# Shaping a minibinder against a Roadblock/LAMTOR2 domain

The target was a Roadblock/LAMTOR2 domain-containing protein from Pleurocapsa sp. SU_196_0. Its site comprised a largely hydrophobic helix face, a neighboring strand and the loop between them.

Target sequence: MNADIISHAIYDIRQSISEAMITSNLTGPEGVVLVSYNANAAIGFAATLTDFVKDTLKASGFAALGRLQMARFSNNALGVTFVKGDYAWFMLLDLNKVSLGMVTTYVTPRATRALDAAIECVALEVLL

The starting minibinder had 64 residues: MTKAEKKVVKYVEIFDKNYEKTLGGVKTMELTSYVLDDGEEYVLALLIVDHKVEEVEFEKVEPN

Predicted structure:
């Protein structure tokens, strides 16, 4: 895992959405925090949602883990978690400052590519 | 409610208190989780209203 790739991706995403990114963290094996931006008391929320999904899937006879989790709140906050292997990348976004369309068309593809590259320990390359 | 559901409700309360003054209070949360199992895609949905679990659904995504 090259966690610097995630730090750079957070910076790059913030250049586009600025204050709309409220907080973000990357957690690894055993819940170890590898990267954080503006951490606060809500940082444990992604882990709690992941545990709920795991418990529900196990009870239903599924072995697979969630790959993408989205929690939409009535105050227009959006929690997005990208899951790959033992790594989870959580972002809390303010939908009063960034559209859901921007999240789905810009943020999600970049976060997915960055997480893939960070786990494979390769340089992130932007293709147009 | 299950033990896992109670934990989620607890964190919604923590979230609400932490952001009440900056974003506004939270009455509802809608979780959507995308799951891949053996090449098939599923959606798990959880709805919380007024700090209570109102709905839990798990459905296969149909190709359309």
């Amino acid at each position: 895992m090259n966690a610097d790739i995630i730090s750079h991706a957070i910076y790059d995403i913030r250049q586009s959405i600025s204050e709309a990114m409220i907080t973000s963290n990357l957690t690894g094996p055993e819940g170890v925090v590898l990267v954080s931006y503006n951490a606060n008391a809500a940082i444990g929320f992604a882990a709690t949602l992941t545990d709920f999904v795991k418990d529900t899937l196990k009870a239903s006879g599924f072995a697979a883990l969630g790959r993408l989790q989205m929690a939409r709140f009535s105050n227009n906050a959006l929690g997005v978690t990208f899951v790959k292997g033992d790594y989870a990348w959580f972002m809390l976004l303010d939908l009063n400052k960034v559209s859901l369309g921007m999240v789905t068309t810009y943020v999600t593809p970049r976060a997915t590519r960055a997480l893939d590259a960070a786990i494979e320990c390769v340089a992130l390359e932007v293709l147009l | 409610m299950t033990k896992a559901e109670k934990k989620v409700v607890k964190y919604v309360e923590i979230f609400d208190k932490n952001y009440e003054k900056t974003l506004g209070g939270v009455k509802t949360m809608e979780l959507t989780s995308y799951v891949l199992d053996d090449g098939e895609e599923y959606v798990l949905a959880l709805l919380i209203v007024d700090h209570k679990v109102e709905e839990v659904e798990f459905e296969k995504v149909e190709p359309n």

The binder's first strand paired with the target's strand through backbone hydrogen bonds, while its helix and sheet supplied side-chain contacts. Each trial altered the working design, meaning the best one found up to that point. All structures and binding effects here, however plausible, were computed rather than measured.

## The binder's helix and paired strand

Trial 1 introduced Y11F+S33N+H51Y, and the modelled interface deteriorated sharply. Binder Y11 had rested against target G44, F45 and T48, and binder S33 against target V53, while H51 lay in a binder loop without a steady partner. The variant could not be placed reliably, so its contacts were unknown. A polar amide beside the target's valine was one possible liability.

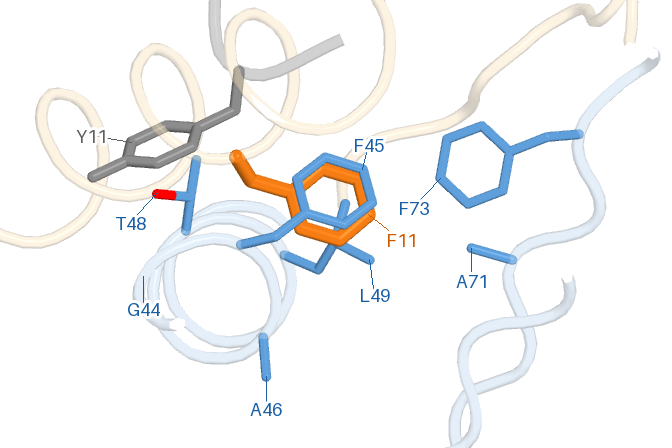
Binder change Y11F, with the old side chain in gray, the new one in orange and target residues including G44, F45 and T48 in blue. Dashes in these pictures mark polar contacts in a single prediction; only those that persist from model to model count as bonds in the text.

In trial 2, T28D+D37L+F58H came out far behind in the prediction. Binder T28 had hydrogen-bonded through its backbone to target S74, and binder D37 and F58 had both touched target F62. No dependable complex emerged. Histidine may have been too polar to replace F58, which also met target L57, but its effect was not isolated.

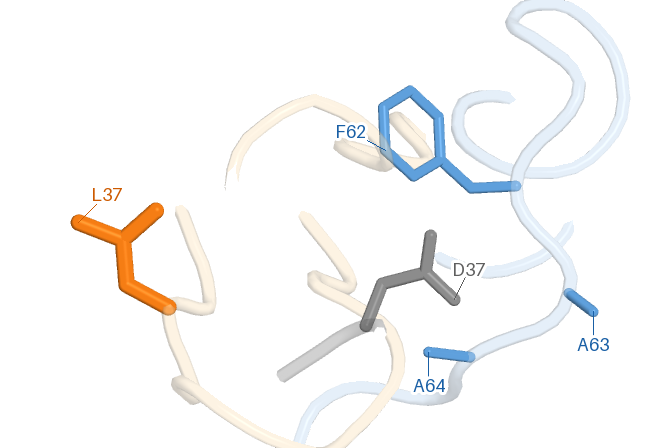
Binder change D37L beside target F62, A63 and A64.

With E5N+S33R+L46F in trial 3, predicted affinity decreased greatly. Binder E5 and L46 had both leaned on target F52. The new arrangement was uncertain, although the long, charged arginine seemed a poor match for the place that serine had occupied beside hydrophobic target V53.

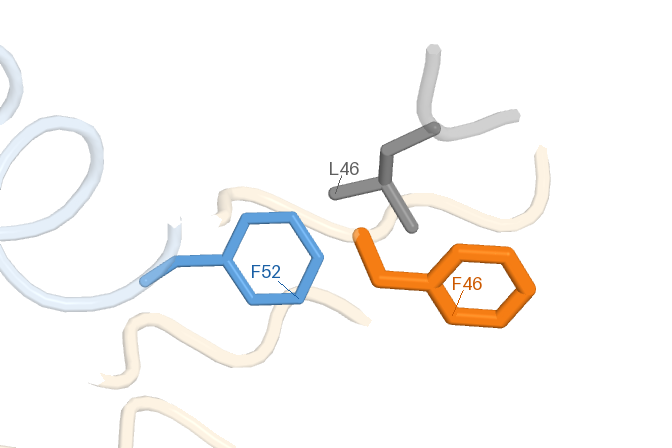
Binder change L46F with target F52.

Trial 4, Y19T+L31I+T32W, was strongly disfavored by the calculation. Binder Y19 had contacted target I22 and L92 and hydrogen-bonded to N40. Binder L31 had met target L49 and F52, and binder T32 had paired with the backbone of target M70. Threonine probably lacked the tyrosine's reach, but there was no trustworthy model in which to check this.

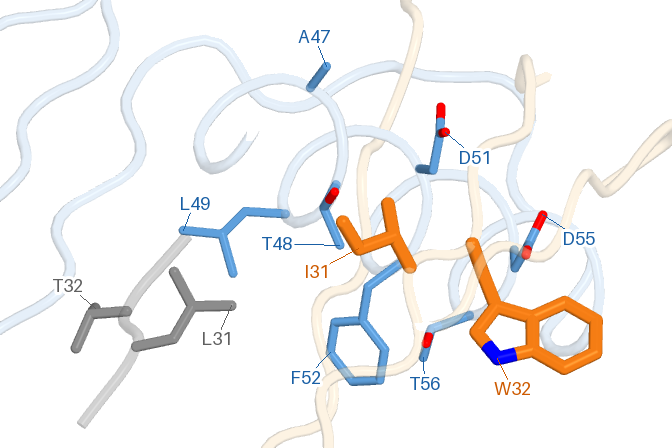
Binder changes L31I and T32W with target residues including T48, L49 and F52.

## The face of the binder's sheet

The predicted effect of A4G+L44W in trial 5 was strongly negative. Both original residues had touched target F52, and binder L44 had also reached target V53 and T56. The variant found no convincing position. Glycine tends to destabilize helices, and tryptophan needs much more room than leucine, so either could have contributed.

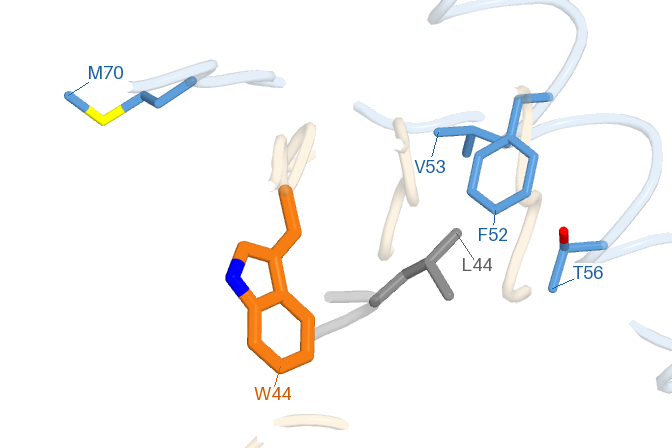
Binder change L44W with target F52, V53, T56 and M70.

Trial 6 combined L23S+M29E+L46F and fell far behind in the prediction. Binder L23 had lain against target I22 and N75, and binder M29 among target F45, A71 and F73. The new contacts were unresolved. Trading two hydrophobic side chains for a hydroxyl and a charge plausibly weakened the packing, though the added ring at binder position 46 could also have mattered.

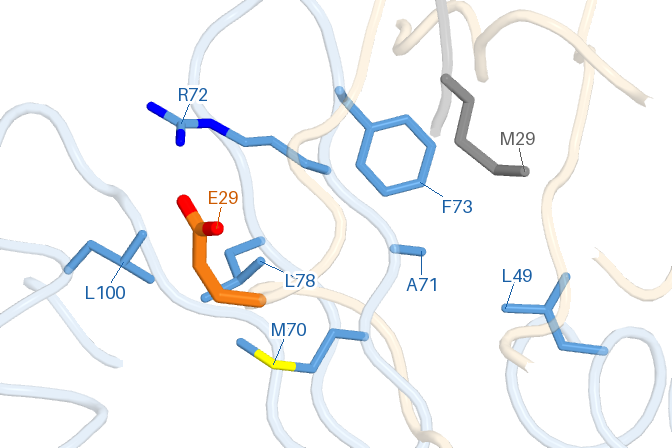
Binder change M29E with target residues including L49, A71 and F73.

For T28D+S33N+H51D, in trial 7, the modelled interface deteriorated severely. The binder's earlier contacts with target S74 and V53 could no longer be assigned with confidence. Aspartate and asparagine are both poor strand formers, so the changes at positions 28 and 33 may have unsettled the binder's pairing strand.

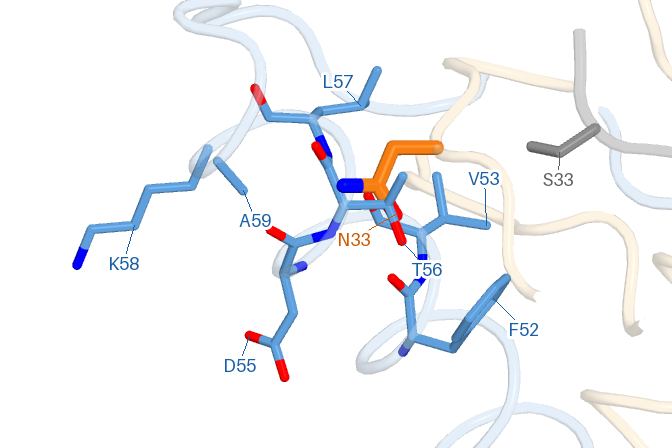
Binder change S33N with target residues including V53, T56 and L57.

Trial 8 tested K27S+L44F, and predicted affinity decreased steeply. The backbone of binder K27 had hydrogen-bonded to target S74, a bond that serine could in principle retain, but the variant had no reliable placement. As in trial 5, an aromatic replacement for binder L44 might have fitted poorly against the target helix, though again it was not tested alone.

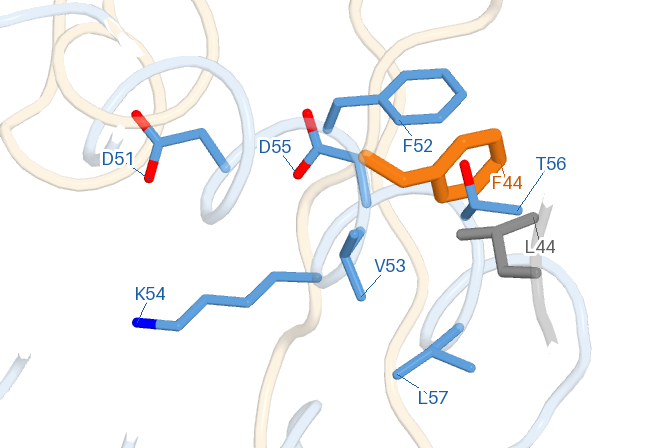
Binder change L44F with target residues including F52, V53 and T56.

The calculation heavily disfavored E30D+Y42L in trial 9. Binder E30 had paired backbone to backbone with target R72, and binder Y42 had rested on target F62. Lower strand propensity and the loss of an aromatic contact were both reasonable explanations, which the uncertain model could not separate.

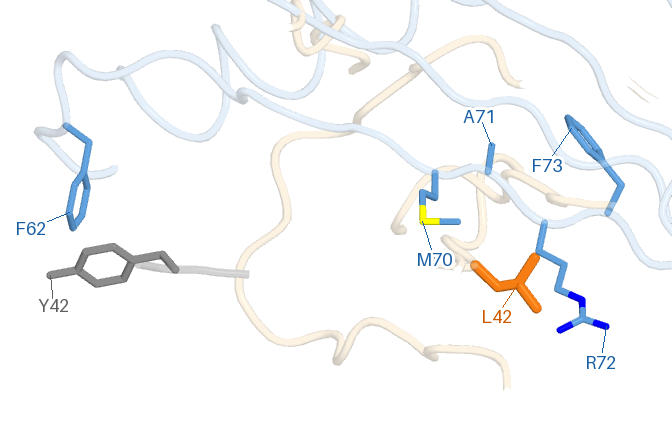
Binder change Y42L with target residues including F62, M70 and R72.

## The first strand and the neighboring helix

In trial 10, Y11K+T28V had a large negative predicted effect. Binder Y11 had covered part of the target helix around F45, and binder T28 had paired with target S74. No credible arrangement replaced these contacts. Valine generally suits a strand, which made the charged lysine the likelier, though unproven, difficulty.

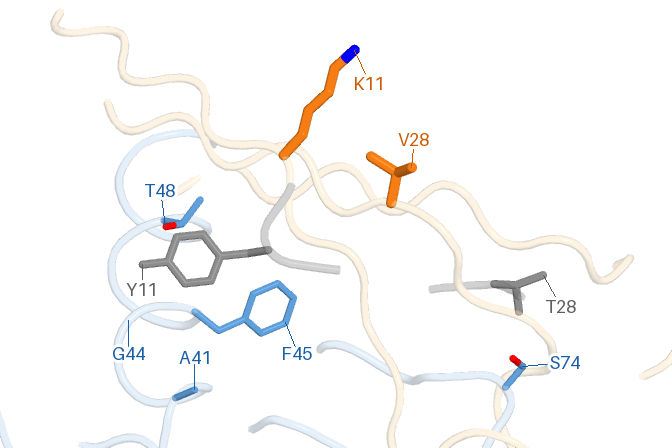
Binder changes Y11K and T28V with target residues including F45, T48 and S74.

Trial 11, S33N+V35Y, came out far behind in the prediction. Binder S33 and V35 had touched target V53 and L57, respectively, but neither replacement kept a steady contact. The binder shifted, separating its V12 from target F45, its L23 from target I22 and its D37 from target F62. The new polar groups may have been difficult to bury on this hydrophobic surface.

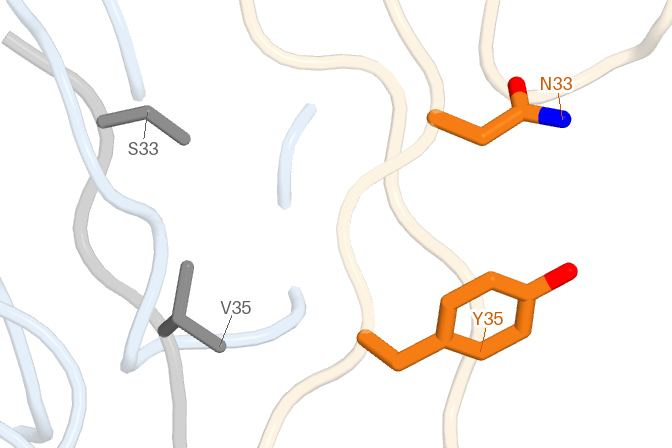
Close-up of binder changes V35Y and S33N.

Predicted affinity decreased markedly with I14P+V26T in trial 12. Binder I14 had contacted target A41, and binder V26 had contacted target F73 and N75. The variant's position was undetermined. Proline lacks the backbone hydrogen needed within a helix and may have distorted it, while threonine made the loop more polar. The starting sequence remained the working design.

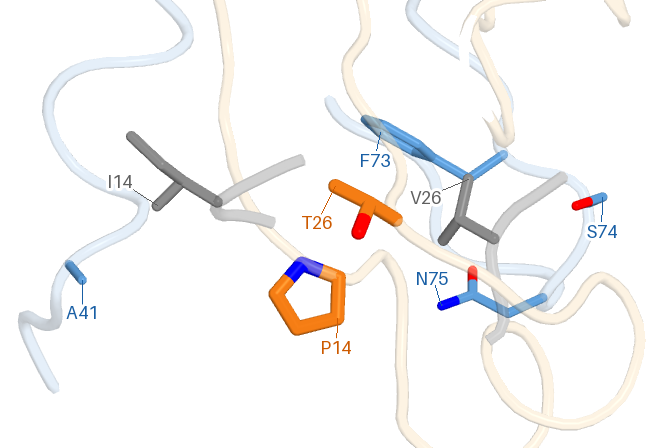
Binder changes V26T and I14P with target A41, F73, S74 and N75.

Trial 13 introduced T32F+S33I+V35F, and the modelled interface improved greatly. Binder F32 kept the backbone pairing with target M70 and added packing against that residue. Binder I33 presented a hydrocarbon side chain to target V53, and binder F35 reached target F62 as well as L57. Larger nonpolar side chains probably covered the site better while preserving the strand, although no single change could be credited.

The binder also settled into a different position. Its A4 and E5 left target F52, its V8 moved from target L49 to F62, and its K7 met target G61 and F62. All three changes were carried into the working design.

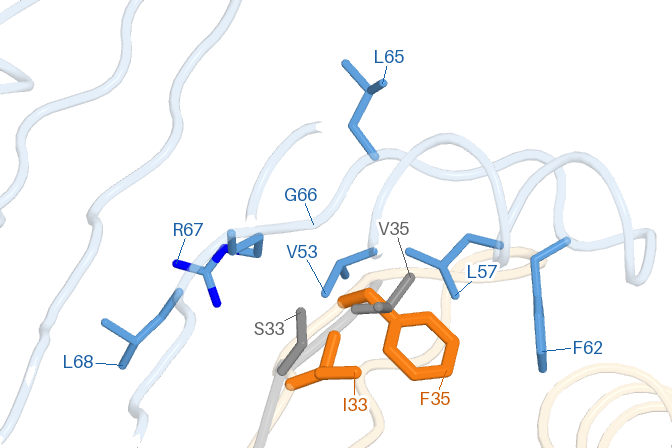
Binder changes V35F and S33I with target residues including V53, L57 and F62.

Against this new reference, Y11S+E41K in trial 14 was strongly disfavored by the calculation. In the shifted complex, binder Y11 had lain against target T56, L57 and S60, and binder E41 had formed a salt bridge with target R67. The variant gave no reliable complex. Serine removed a broad packing surface and lysine reversed a complementary charge, so both were plausible causes.

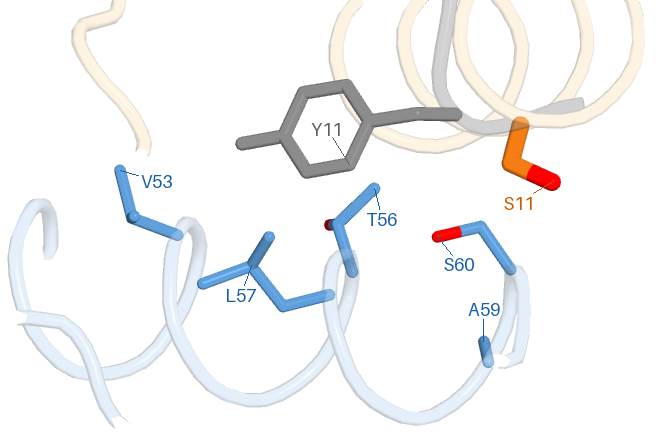
Binder change Y11S with target residues including T56, L57 and S60.

In trial 15, Y11F+F35I increased predicted affinity. Binder F11 retained target T56 and L57 but no longer touched S60, while binder I35 kept both target L57 and F62. The backbone of binder Y34 exchanged its bond with target R67 for one with G66. Binder L31 gained target Q69, whereas binder I14 and L23 lost target S60 and T48, respectively.

Isoleucine may have let the strand sit more comfortably, but the two changes were not separated. Y11F had also appeared in trial 1, with different companions and a different starting geometry, which showed how little a combined result said about one member. Both changes joined the working design.

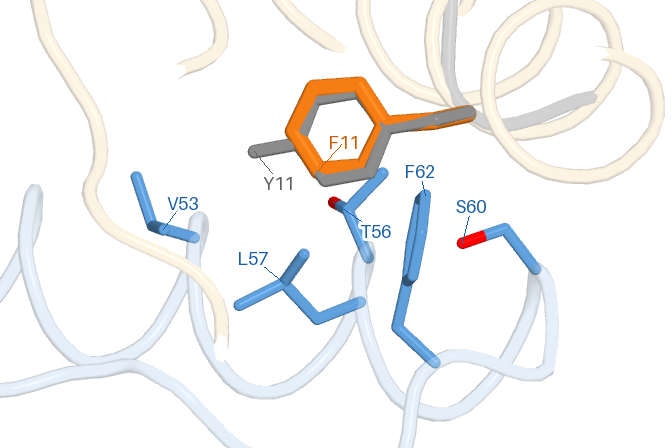
Binder change Y11F with target V53, T56, L57, S60 and F62.

## Along the target's loop and strand

Trial 16, L31F+E41K, came out behind in the prediction. Binder F31 kept the leucine's contacts with target L49, Q69 and A71 and added V53 and M70. Binder K41, however, lost the salt bridge to target R67, and binder Y34 also lost contact with that arginine. The charge reversal may have outweighed the extra packing, or the larger ring may itself have fitted awkwardly.

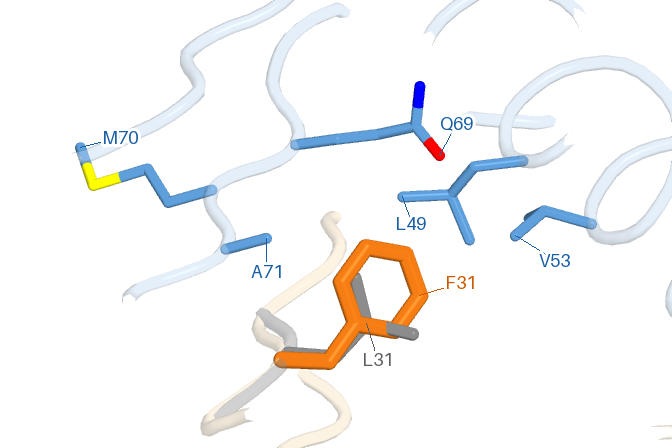
Binder change L31F with target L49, V53, Q69, M70 and A71.

With F11Y+M29W+D37I in trial 17, the modelled interface deteriorated greatly. Binder Y11 met target F52, T56 and A59 but not L57, and binder W29 kept target A71 and F73 but lost L49. Binder I37 merely touched target A63, whereas aspartate had hydrogen-bonded to its backbone and contacted target F62. Binder K7 also lost its hold on target G61 and F62, suggesting that the combination loosened the attachment to the target's loop.

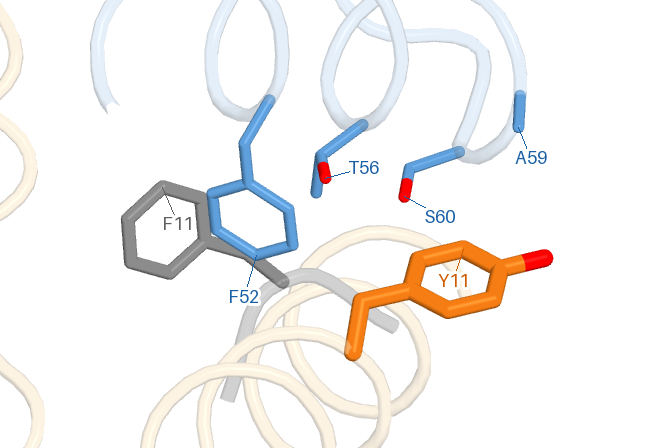
Binder change F11Y with target F52, T56, A59 and S60.

The predicted effect of D37F+F58A in trial 18 was negative. Binder F37 still touched target F62, but its side chain could not replace the hydrogen bond to target A63. Binder A58 no longer reached target F62, and binder Y34 and L36 lost packing against target G66. Contacts regained with target S60 and T48 apparently did not compensate.

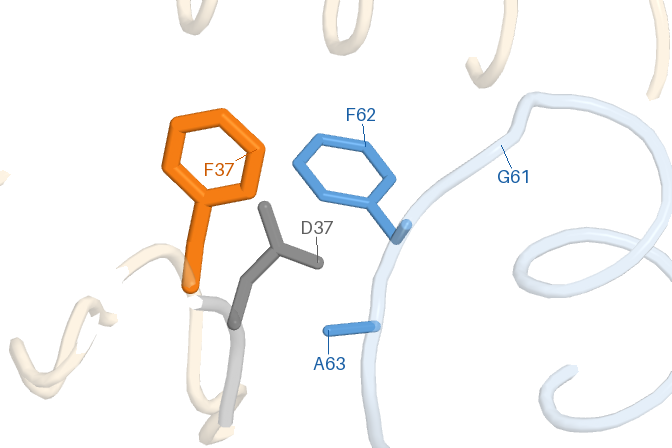
Binder change D37F with target G61, F62 and A63.

Trial 19 tested E30R+F58Y, and predicted affinity decreased sharply. Binder E30 had paired with the backbone of target R72, and binder F58 had met target F62. The variant could not be positioned with confidence. Repulsion between the arginines or an unsatisfied tyrosine hydroxyl was conceivable, but the contacts did not establish a cause.

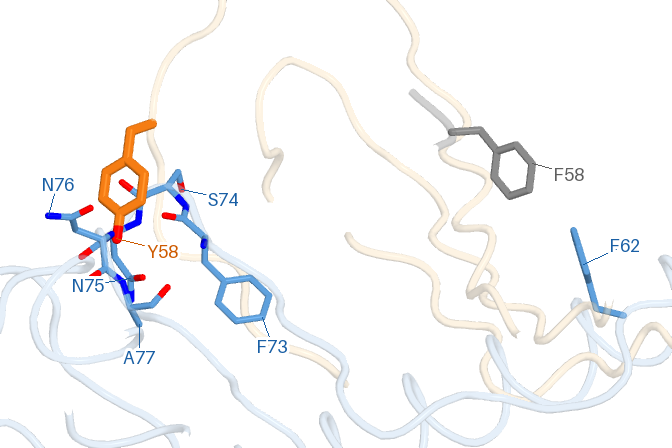
Binder change F58Y with target residues including F62, F73 and S74.

## What the target wants from a binder

The best design overall came from trial 15. It differed from the start by Y11F+T32F+S33I+V35I and came out far ahead of it in the prediction, with a confidently modelled interface.

Final sequence: MTKAEKKVVKFVEIFDKNYEKTLGGVKTMELFIYILDDGEEYVLALLIVDHKVEEVEFEKVEPN

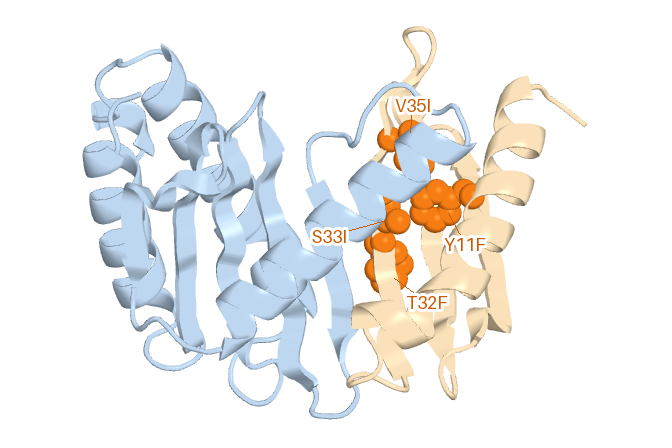
The whole final complex, with the target in pale blue, the binder in pale orange and side chains that differ from the start as orange spheres.

The predictions favored a paired strand bearing hydrophobic side chains. Binder E30, F32, Y34 and L36 made backbone hydrogen bonds along the target from R72 to A64, with the F32 ring also resting on target M70. Between them, binder M29, L31, I33 and I35 covered a nonpolar surface that included target F73, A71, L49, V53, L57 and F62. The binder's helix extended this coverage, with F11 on target T56 and L57, and binder F15 and L23 on target F52.

At the rim, the predictions favored specific partners: binder K7 and D37 hydrogen-bonded to the target's loop backbone, acidic binder E41 faced target R67, and aromatic binder F58 met target F62.

The disfavored combinations suggested avoiding asparagine or arginine at binder position 33, small or charged residues at 11, charge or extra bulk at 29, hydrophobic replacements at 37, lysine at 41 and proline within the helix. Because every trial combined changes, these preferences remained inferences. Overall, the calculation favored added hydrophobic coverage when the strand pairing and the polar contacts at the rim were preserved.